# Substitutions in a minibinder against Blc

The target was the bacterial outer membrane lipoprotein Blc.

Target sequence: MKKLLFLCVLVLAGCVGRPENIVPVSNFDTTRYLGKWYEIARLDHSFERGLSHVTADYSLRQDGGLKVLNRGYKDADAVWKDAEGKAYFVDKKDVGYLKVSFFGPFYGSYIVFDLDQQNYSYSMISGPDKSYFWLLSRTPTMDPALQQRLIEKAAGLGFDTSKLIYVKQN

Starting binder sequence: SLVELMRKYGEKFKEKAKKYGLSPETKRQINELAEKLEKGEPPTNEEYETFMELGMLIKEKDAQQ

Structure prediction before any mutation:
């Protein structure tokens, strides 16, 4: 826990780190997580700016990782955008801490920190810091009371929910 | 190292930006990132994100050729 080691951790957090108080879910079942997810809300970044109807689709790769297919509609240009990536577990396959790459050997964190363990109907994800947040659902809309409860939970963990983009899905 | 690998890809980005006639803004982003990487500074998360987006744009342009 030396100061030099702390500096090295901060450098790694720029790639595949995780925020200190964000704990990846345990008992993560990859098979139940596969398939299509609708993006309900996000903290906005340039790679999604102006996109609506955003979805992610996860499938198995032969190398034990996940194929990631992200799609969104660029409203200003009236065109669909897609991005294909690959994801691998940072630790064990039953811990919701992954790394995702959309280009070459360059990865970013994908940390499932809240998950519907009963039905896998919603998931909350953090990136390497708290400016990266996604709320995903199996359906294009969520029960409003549930959605508000999840957003309040994210706010309690330090995500700036006043900046959330609520994604148009229909 | 990550910085060294990003520096090598950054040089490829400069070449491709000229080849594909990418916008002046995109060329500026590539040059700004390349300057920081040449100093040996680790990227911020936002700089790393921008780098990956530039790589994806160039990959898309390559596929159109």
């Amino acid at each position: 826990m030396k100061k030099l080691l702390f500096l090295c951790v901060l450098v790694l957090a720029g790639c595949v780190g995780r925020p200190e108080n964000i704990v990846p879910v345990s008992n993560f079942d990859t098979t139940r997580y596969l398939g299509k997810w609708y993006e309900i809300a996000r903290l906005d970044h340039s790679f999604e700016r102006g996109l609506s109807h955003v979805t992610a689709d996860y499938s198995l790769r032969q190398d034990g990782g996940l194929k990631v297919l992200n799609r969104g509609y660029k409203d200003a240009d009236a065109v669909w955008k897609d991005a294909e990536g690959k994801a691998y577990f940072v630790d064990k396959k039953d811990v919701g801490y992954l790394k995702v790459s959309f280009f070459g050997p360059f990865y970013g964190s994908y940390i499932v920190f809240d998950l519907d363990q009963q039905n896998y109907s919603y998931s909350m994800i953090s990136g390497p810091d708290k400016s990266y947040f996604w709320l995903l659902s199996r359906t294009p809309t969520m029960d409003p009371a549930l959605q508000q409860r999840l957003i309040e939970k994210a706010a309690g963990l330090g995500f700036d929910t006043s900046k959330l983009i609520y994604v148009k899905q229909n | 190292s990550l910085v060294e690998l990003m520096r090598k890809y950054g040089e490829k980005f400069k070449e491709k930006a000229k080849k594909y006639g990418l916008s002046p803004e995109t060329k500026r982003q590539i040059n700004e990132l390349a300057e920081k990487l040449e100093k040996g500074e680790p990227p911020t998360n936002e700089e790393y994100e921008t780098f990956m987006e530039l790589g994806m744009l160039i990959k898309e342009k390559d596929a159109q050729q």

All structures and binding effects here were computed rather than measured, so read them as predictions.

## 1. M6Q

The M6Q mutant was predicted to bind far more weakly than the starting design. M6, in the binder's helix 1, had rested against F106 in a target loop, and with glutamine there the binder could not be placed reliably. Glutamine is similar in length to methionine but ends in a polar amide, which suggests that the target's aromatic ring needed a nonpolar neighbor.

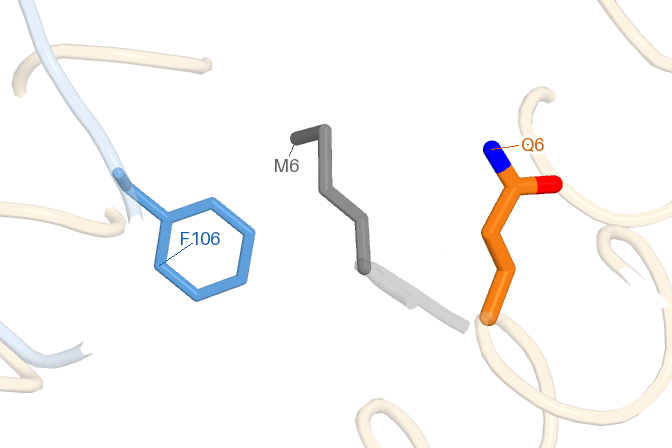
M6Q overlaid on the earlier design's pose near target F106, with the old side chain in gray, the new one in orange and the target in blue. The close-ups each come from a single predicted structure, whose polar contacts are dashed; the text goes by what most predictions agree on, which may be fewer bonds.

## 2. Y48W

In helix 3, Y48W was predicted to weaken binding. The binder's tyrosine had touched target C15 and F106 and hydrogen-bonded to the Y107 backbone. Tryptophan kept all of this and added packing against target G14 and Y107, while binder M52 reached target F102. These gains did not explain the decline, and the starting design remained the running best.

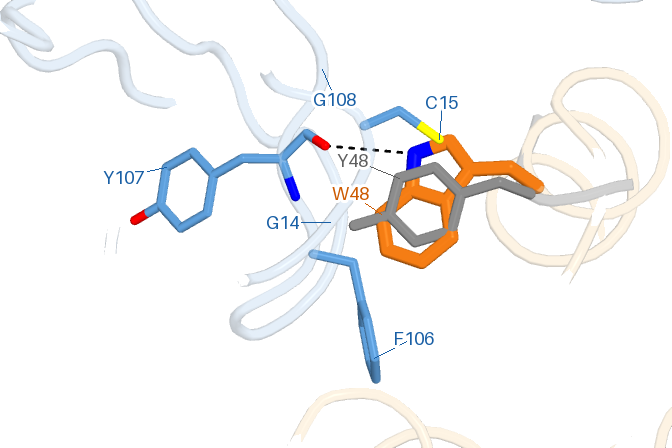
Y48W with target G14, C15, F106, Y107 and G108.

## 3. Y9F and Y48L

For Y9F with Y48L, the predicted effect was strongly negative. Binder Y9 had lain against target F103, P105 and F106, with binder Y48 also meeting F106, but the mutant had no dependable binding mode. Both substitutions removed a hydroxyl, and leucine also gave up an aromatic ring. Either change could have been responsible.

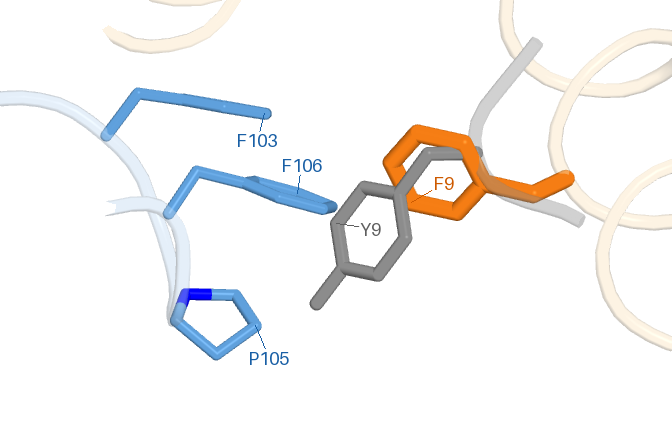
Y9F overlaid on the earlier design's pose, with target F103, P105 and F106.

## 4. F13H and G55E

Together, F13H and G55E were predicted to be highly deleterious. Binder F13 had leaned on target F103, which binder G55 only grazed, and no convincing complex emerged once they were replaced. A more polar ring and a new carboxylate were plausibly poor company for that phenylalanine, and glutamate may also have lacked room. Their effects could not be separated.

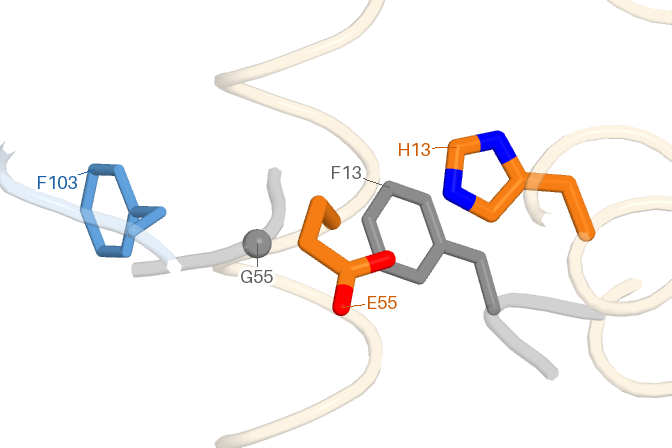
G55E and F13H with target F103.

## 5. Y9F and F51Y

Pairing Y9F with F51Y was predicted to weaken binding greatly. Both original binder residues had contacted target F106, and the mutant's position on Blc was uncertain. Y9F had now appeared in two poor mutants, so its lost hydroxyl may have mattered. It was never tested alone, however, and burying a new hydroxyl at position 51 could also have been costly.

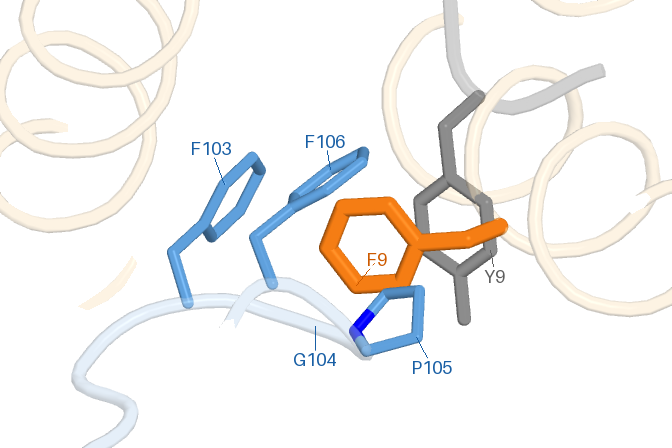
Y9F with target F103, G104, P105 and F106.

## 6. L2F

With L2F, the binder was predicted to bind more weakly. Phenylalanine preserved the leucine's contact with target F106 and extended to C15, and binder M52 again picked up target F102. The contacts offered no clear reason for the loss. As with Y48W, touching more of the target did not make a better design.

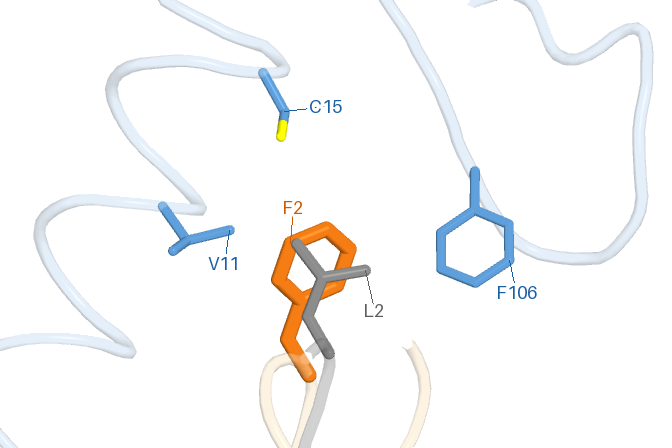
L2F with target V11, C15 and F106.

## 7. E53A and M56A

The double substitution E53A and M56A was predicted to be deleterious. Binder E53 had packed against target S46 and F47, hydrogen-bonding to S46 and the F47 backbone, while binder M56 had met target F102. The alanines only brushed the surface.

Nearby, binder E49 lost its hold on target H45 and its hydrogen bond to Y132. Binder E46 formed hydrogen bonds to both instead, and M52 gained target F102. Lost side-chain bulk probably outweighed these gains, though neither substitution could be singled out.

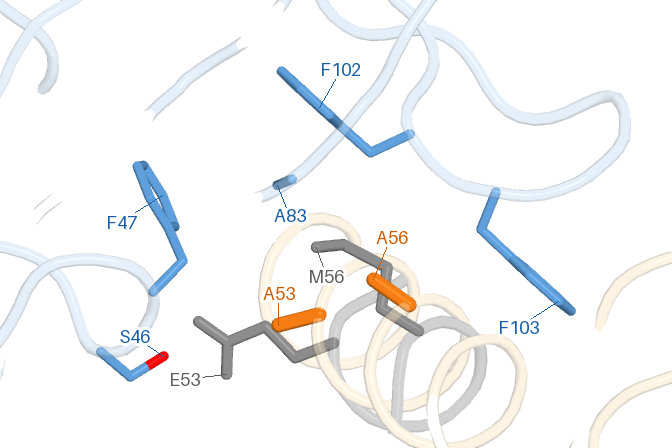
E53A and M56A with target S46, F47, A83, F102 and F103.

## 8. Y48W and E60K

The mutant combining Y48W and E60K was predicted to bind more tightly, and it became the running best. Here W48 retained target F106 but not the tyrosine's contact with C15 or its bond to the Y107 backbone. Binder E49 gained a hydrogen bond to target S46.

Since Y48W alone had been unfavorable, the comparison pointed to E60K, at least in tryptophan's company. Neither residue at position 60 touched Blc consistently, so the charge reversal may have acted through longer-range electrostatics.

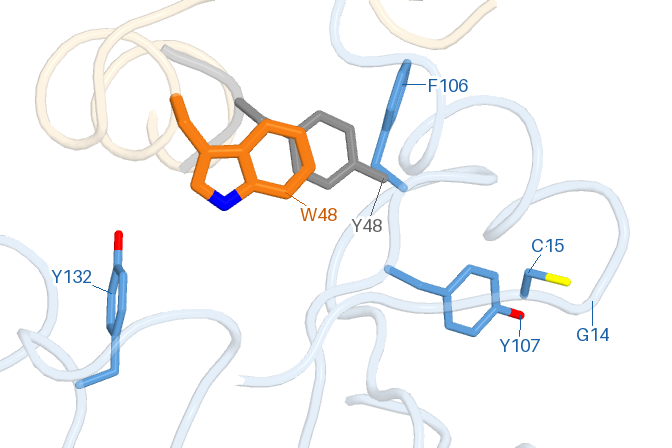
Y48W with target G14, C15, F106, Y107 and Y132.

## 9. L5I and K59A

Adding L5I and K59A to the new running best had a large negative predicted effect. Binder L5 had sat against target P105 and F106, and binder K59 had hydrogen-bonded to the target's F102 backbone. The mutant gave no trustworthy arrangement on Blc. The reshaped hydrophobic side chain, the missing lysine or both could have been the cause.

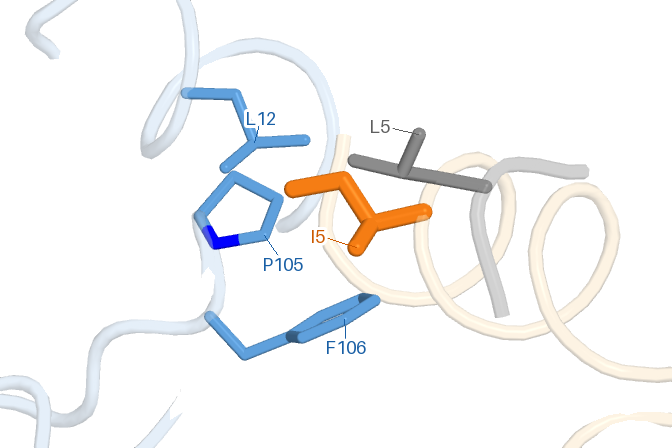
L5I overlaid on the earlier design's pose, with target L12, P105 and F106.

## 10. K19L

K19L, in helix 1, was predicted to be beneficial and was carried forward with Y48W and E60K. Neither lysine nor leucine made lasting contact with Blc, so the interface did not explain the gain. Leucine favors helices and might have improved the binder's own packing.

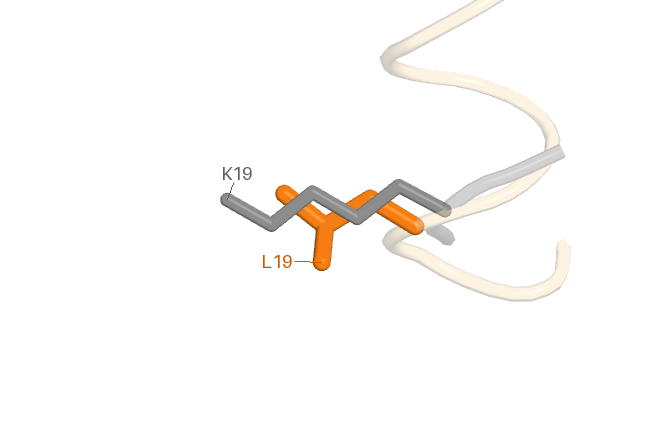
K19L, with no target residue near enough to be drawn.

## 11. K39R

The predicted effect of K39R was negative, and the running best kept its lysine. This helix 2 position had no persistent contact with the target before or after. The charge was also conserved, leaving no evident explanation.

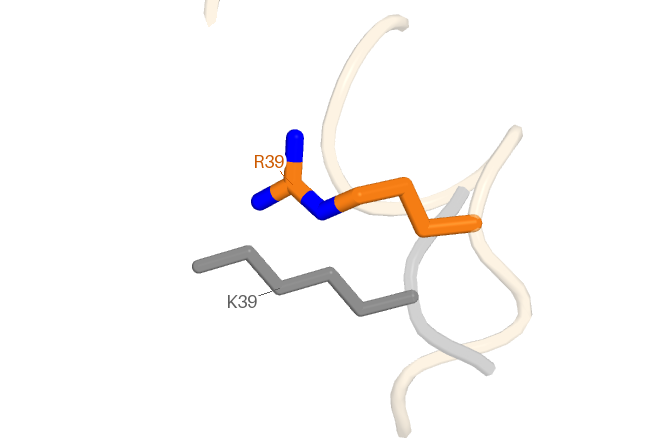
K39R, with no target residue within drawing range.

## 12. L2P and M6D

A mutant carrying L2P and M6D was predicted to bind much more weakly. Binder L2 and M6 had both helped surround target F106, and without them no reliable complex was found. Proline can disturb a helix, although less so near its start, and aspartate is costly to bury beside an aromatic ring. The result agreed with M6Q without isolating position 6.

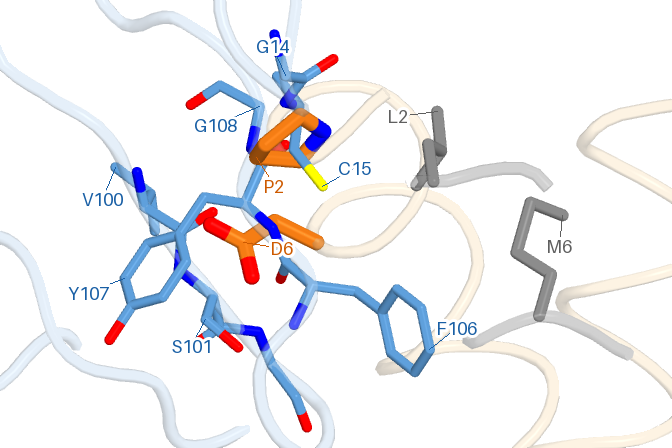
L2P and M6D overlaid on the earlier design's pose, with target G14, C15, V100, S101, F102, F106, Y107 and G108.

## 13. L5D and E53K

L5D plus E53K was predicted to be severely deleterious. The binder's placement became uncertain, so new contacts could not be read. Aspartate put a charge where leucine had met target P105 and F106, while lysine reversed the charge facing target S46 and F47. Either could have been a poor match for these partly aromatic loops.

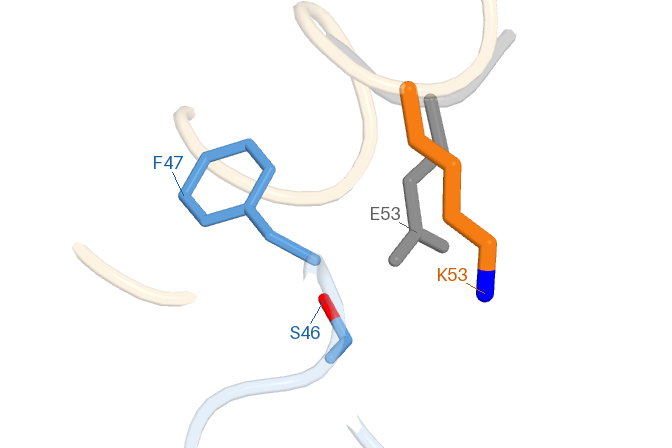
E53K with target S46 and F47.

## 14. E53L

On its own, E53L was predicted to be neutral, and the running best was unchanged. Leucine still lay against target S46 and F47 but could not make glutamate's hydrogen bonds. Those bonds therefore seemed replaceable, perhaps because nonpolar contact with F47 and a lower cost of shedding water made up for them.

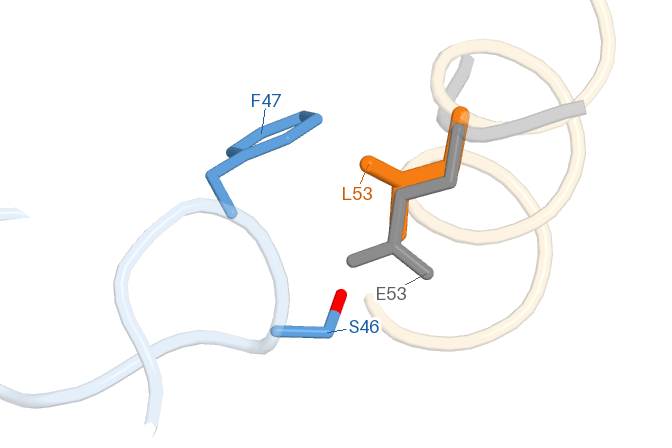
E53L with target S46 and F47.

## 15. L5I

L5I alone was predicted to weaken binding sharply. Isoleucine held on to target F106 but lost P105. Binder W48 also lost the packing against target Y107 that it had in the running best, while binder K60 gained a hydrogen bond to the target's D82 backbone.

Isoleucine branches closer to the backbone than leucine, which may have suited both the helix and the fit around F106 less well. This substitution could thus have been enough to account for mutant 9, leaving the effect of K59A unknown.

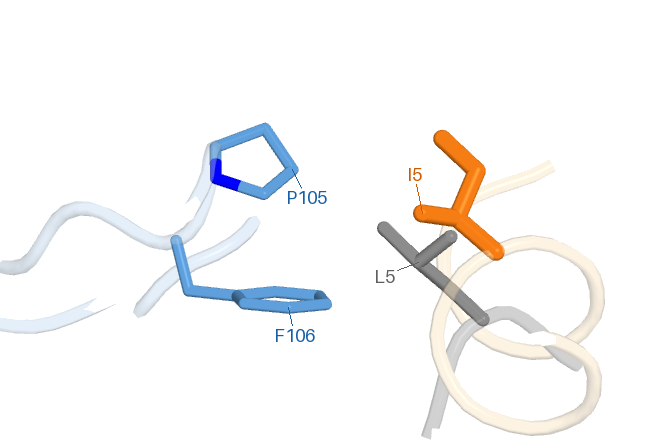
L5I with target P105 and F106.

## 16. G10A and E53L

G10A combined with E53L was predicted to strengthen binding, and both were kept. L53 again rested on target S46 and F47, and position 10 made no sustained contact as either glycine or alanine. Binder E49 and K60 gained hydrogen bonds to the backbones of target S46 and D82, respectively.

Because E53L alone had made little difference, G10A appeared to supply the gain, at least in this pairing, possibly by steadying helix 1. Binder L5 also lost target P105 here, so that loss alone was unlikely to explain L5I.

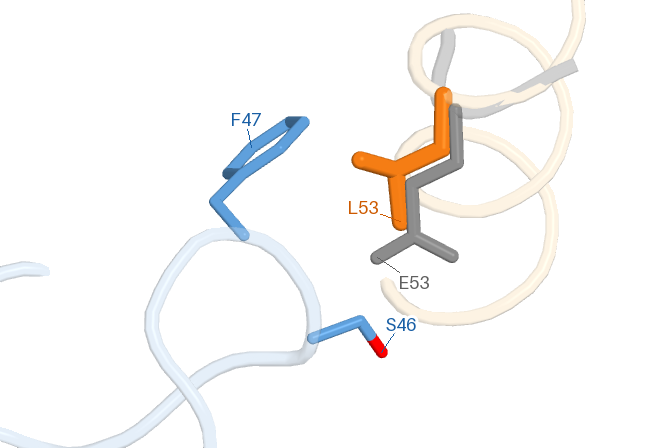
E53L beside target S46 and F47.

## The overall best design

Mutant 16 was the overall best, carrying G10A, K19L, Y48W, E53L and E60K. It was predicted to bind far more tightly than the starting design, and its interface was modeled with confidence.

Final binder sequence: SLVELMRKYAEKFKEKAKLYGLSPETKRQINELAEKLEKGEPPTNEEWETFMLLGMLIKKKDAQQ

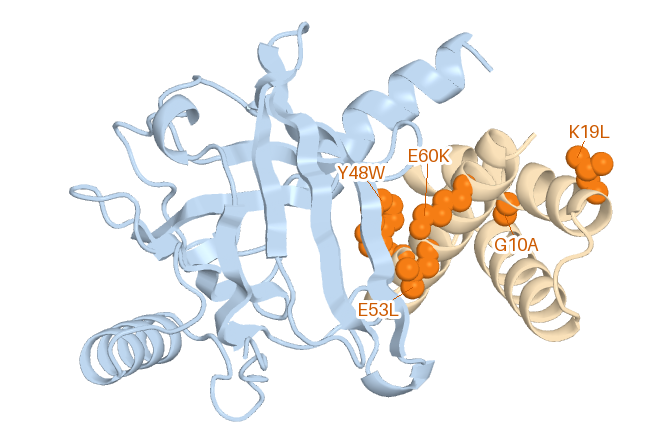
The whole final complex, with Blc in pale blue, the binder in pale orange and the side chains that differ from the start as orange spheres.

## What Blc wants from a binder

The predictions favored a hydrophobic surface fitted around the target's F102, F103 and F106. Binder L2, L5, M6, Y9, W48, F51 and M52 gathered around F106. Y9, F13, F51 and M52 met F103, and M56 covered F102. The preferred pattern was leucine at 2 and 5, methionine at 6, 52 and 56, and aromatic rings at 9, 13, 48 and 51, although several were changed only in pairs and M52 was never varied.

Polar side chains completed the modeled interface. Binder N45 hydrogen-bonded to target D129 and S131, E49 to target S46 and Y132, and K59 to the target's F102 backbone, while K60 formed a salt bridge with target D82. Binder position 53 accepted either glutamate or leucine, and tryptophan at 48 was favored only alongside K60. Away from direct contact, the predictions favored helix-friendly alanine at 10 and leucine at 19.

They argued against polar or charged replacements facing target F103 and F106, isoleucine at binder position 5, phenylalanine at 2, arginine at 39, and trimming 53 and 56 to alanine together. Around F106, side-chain shape appeared to matter as well as hydrophobicity.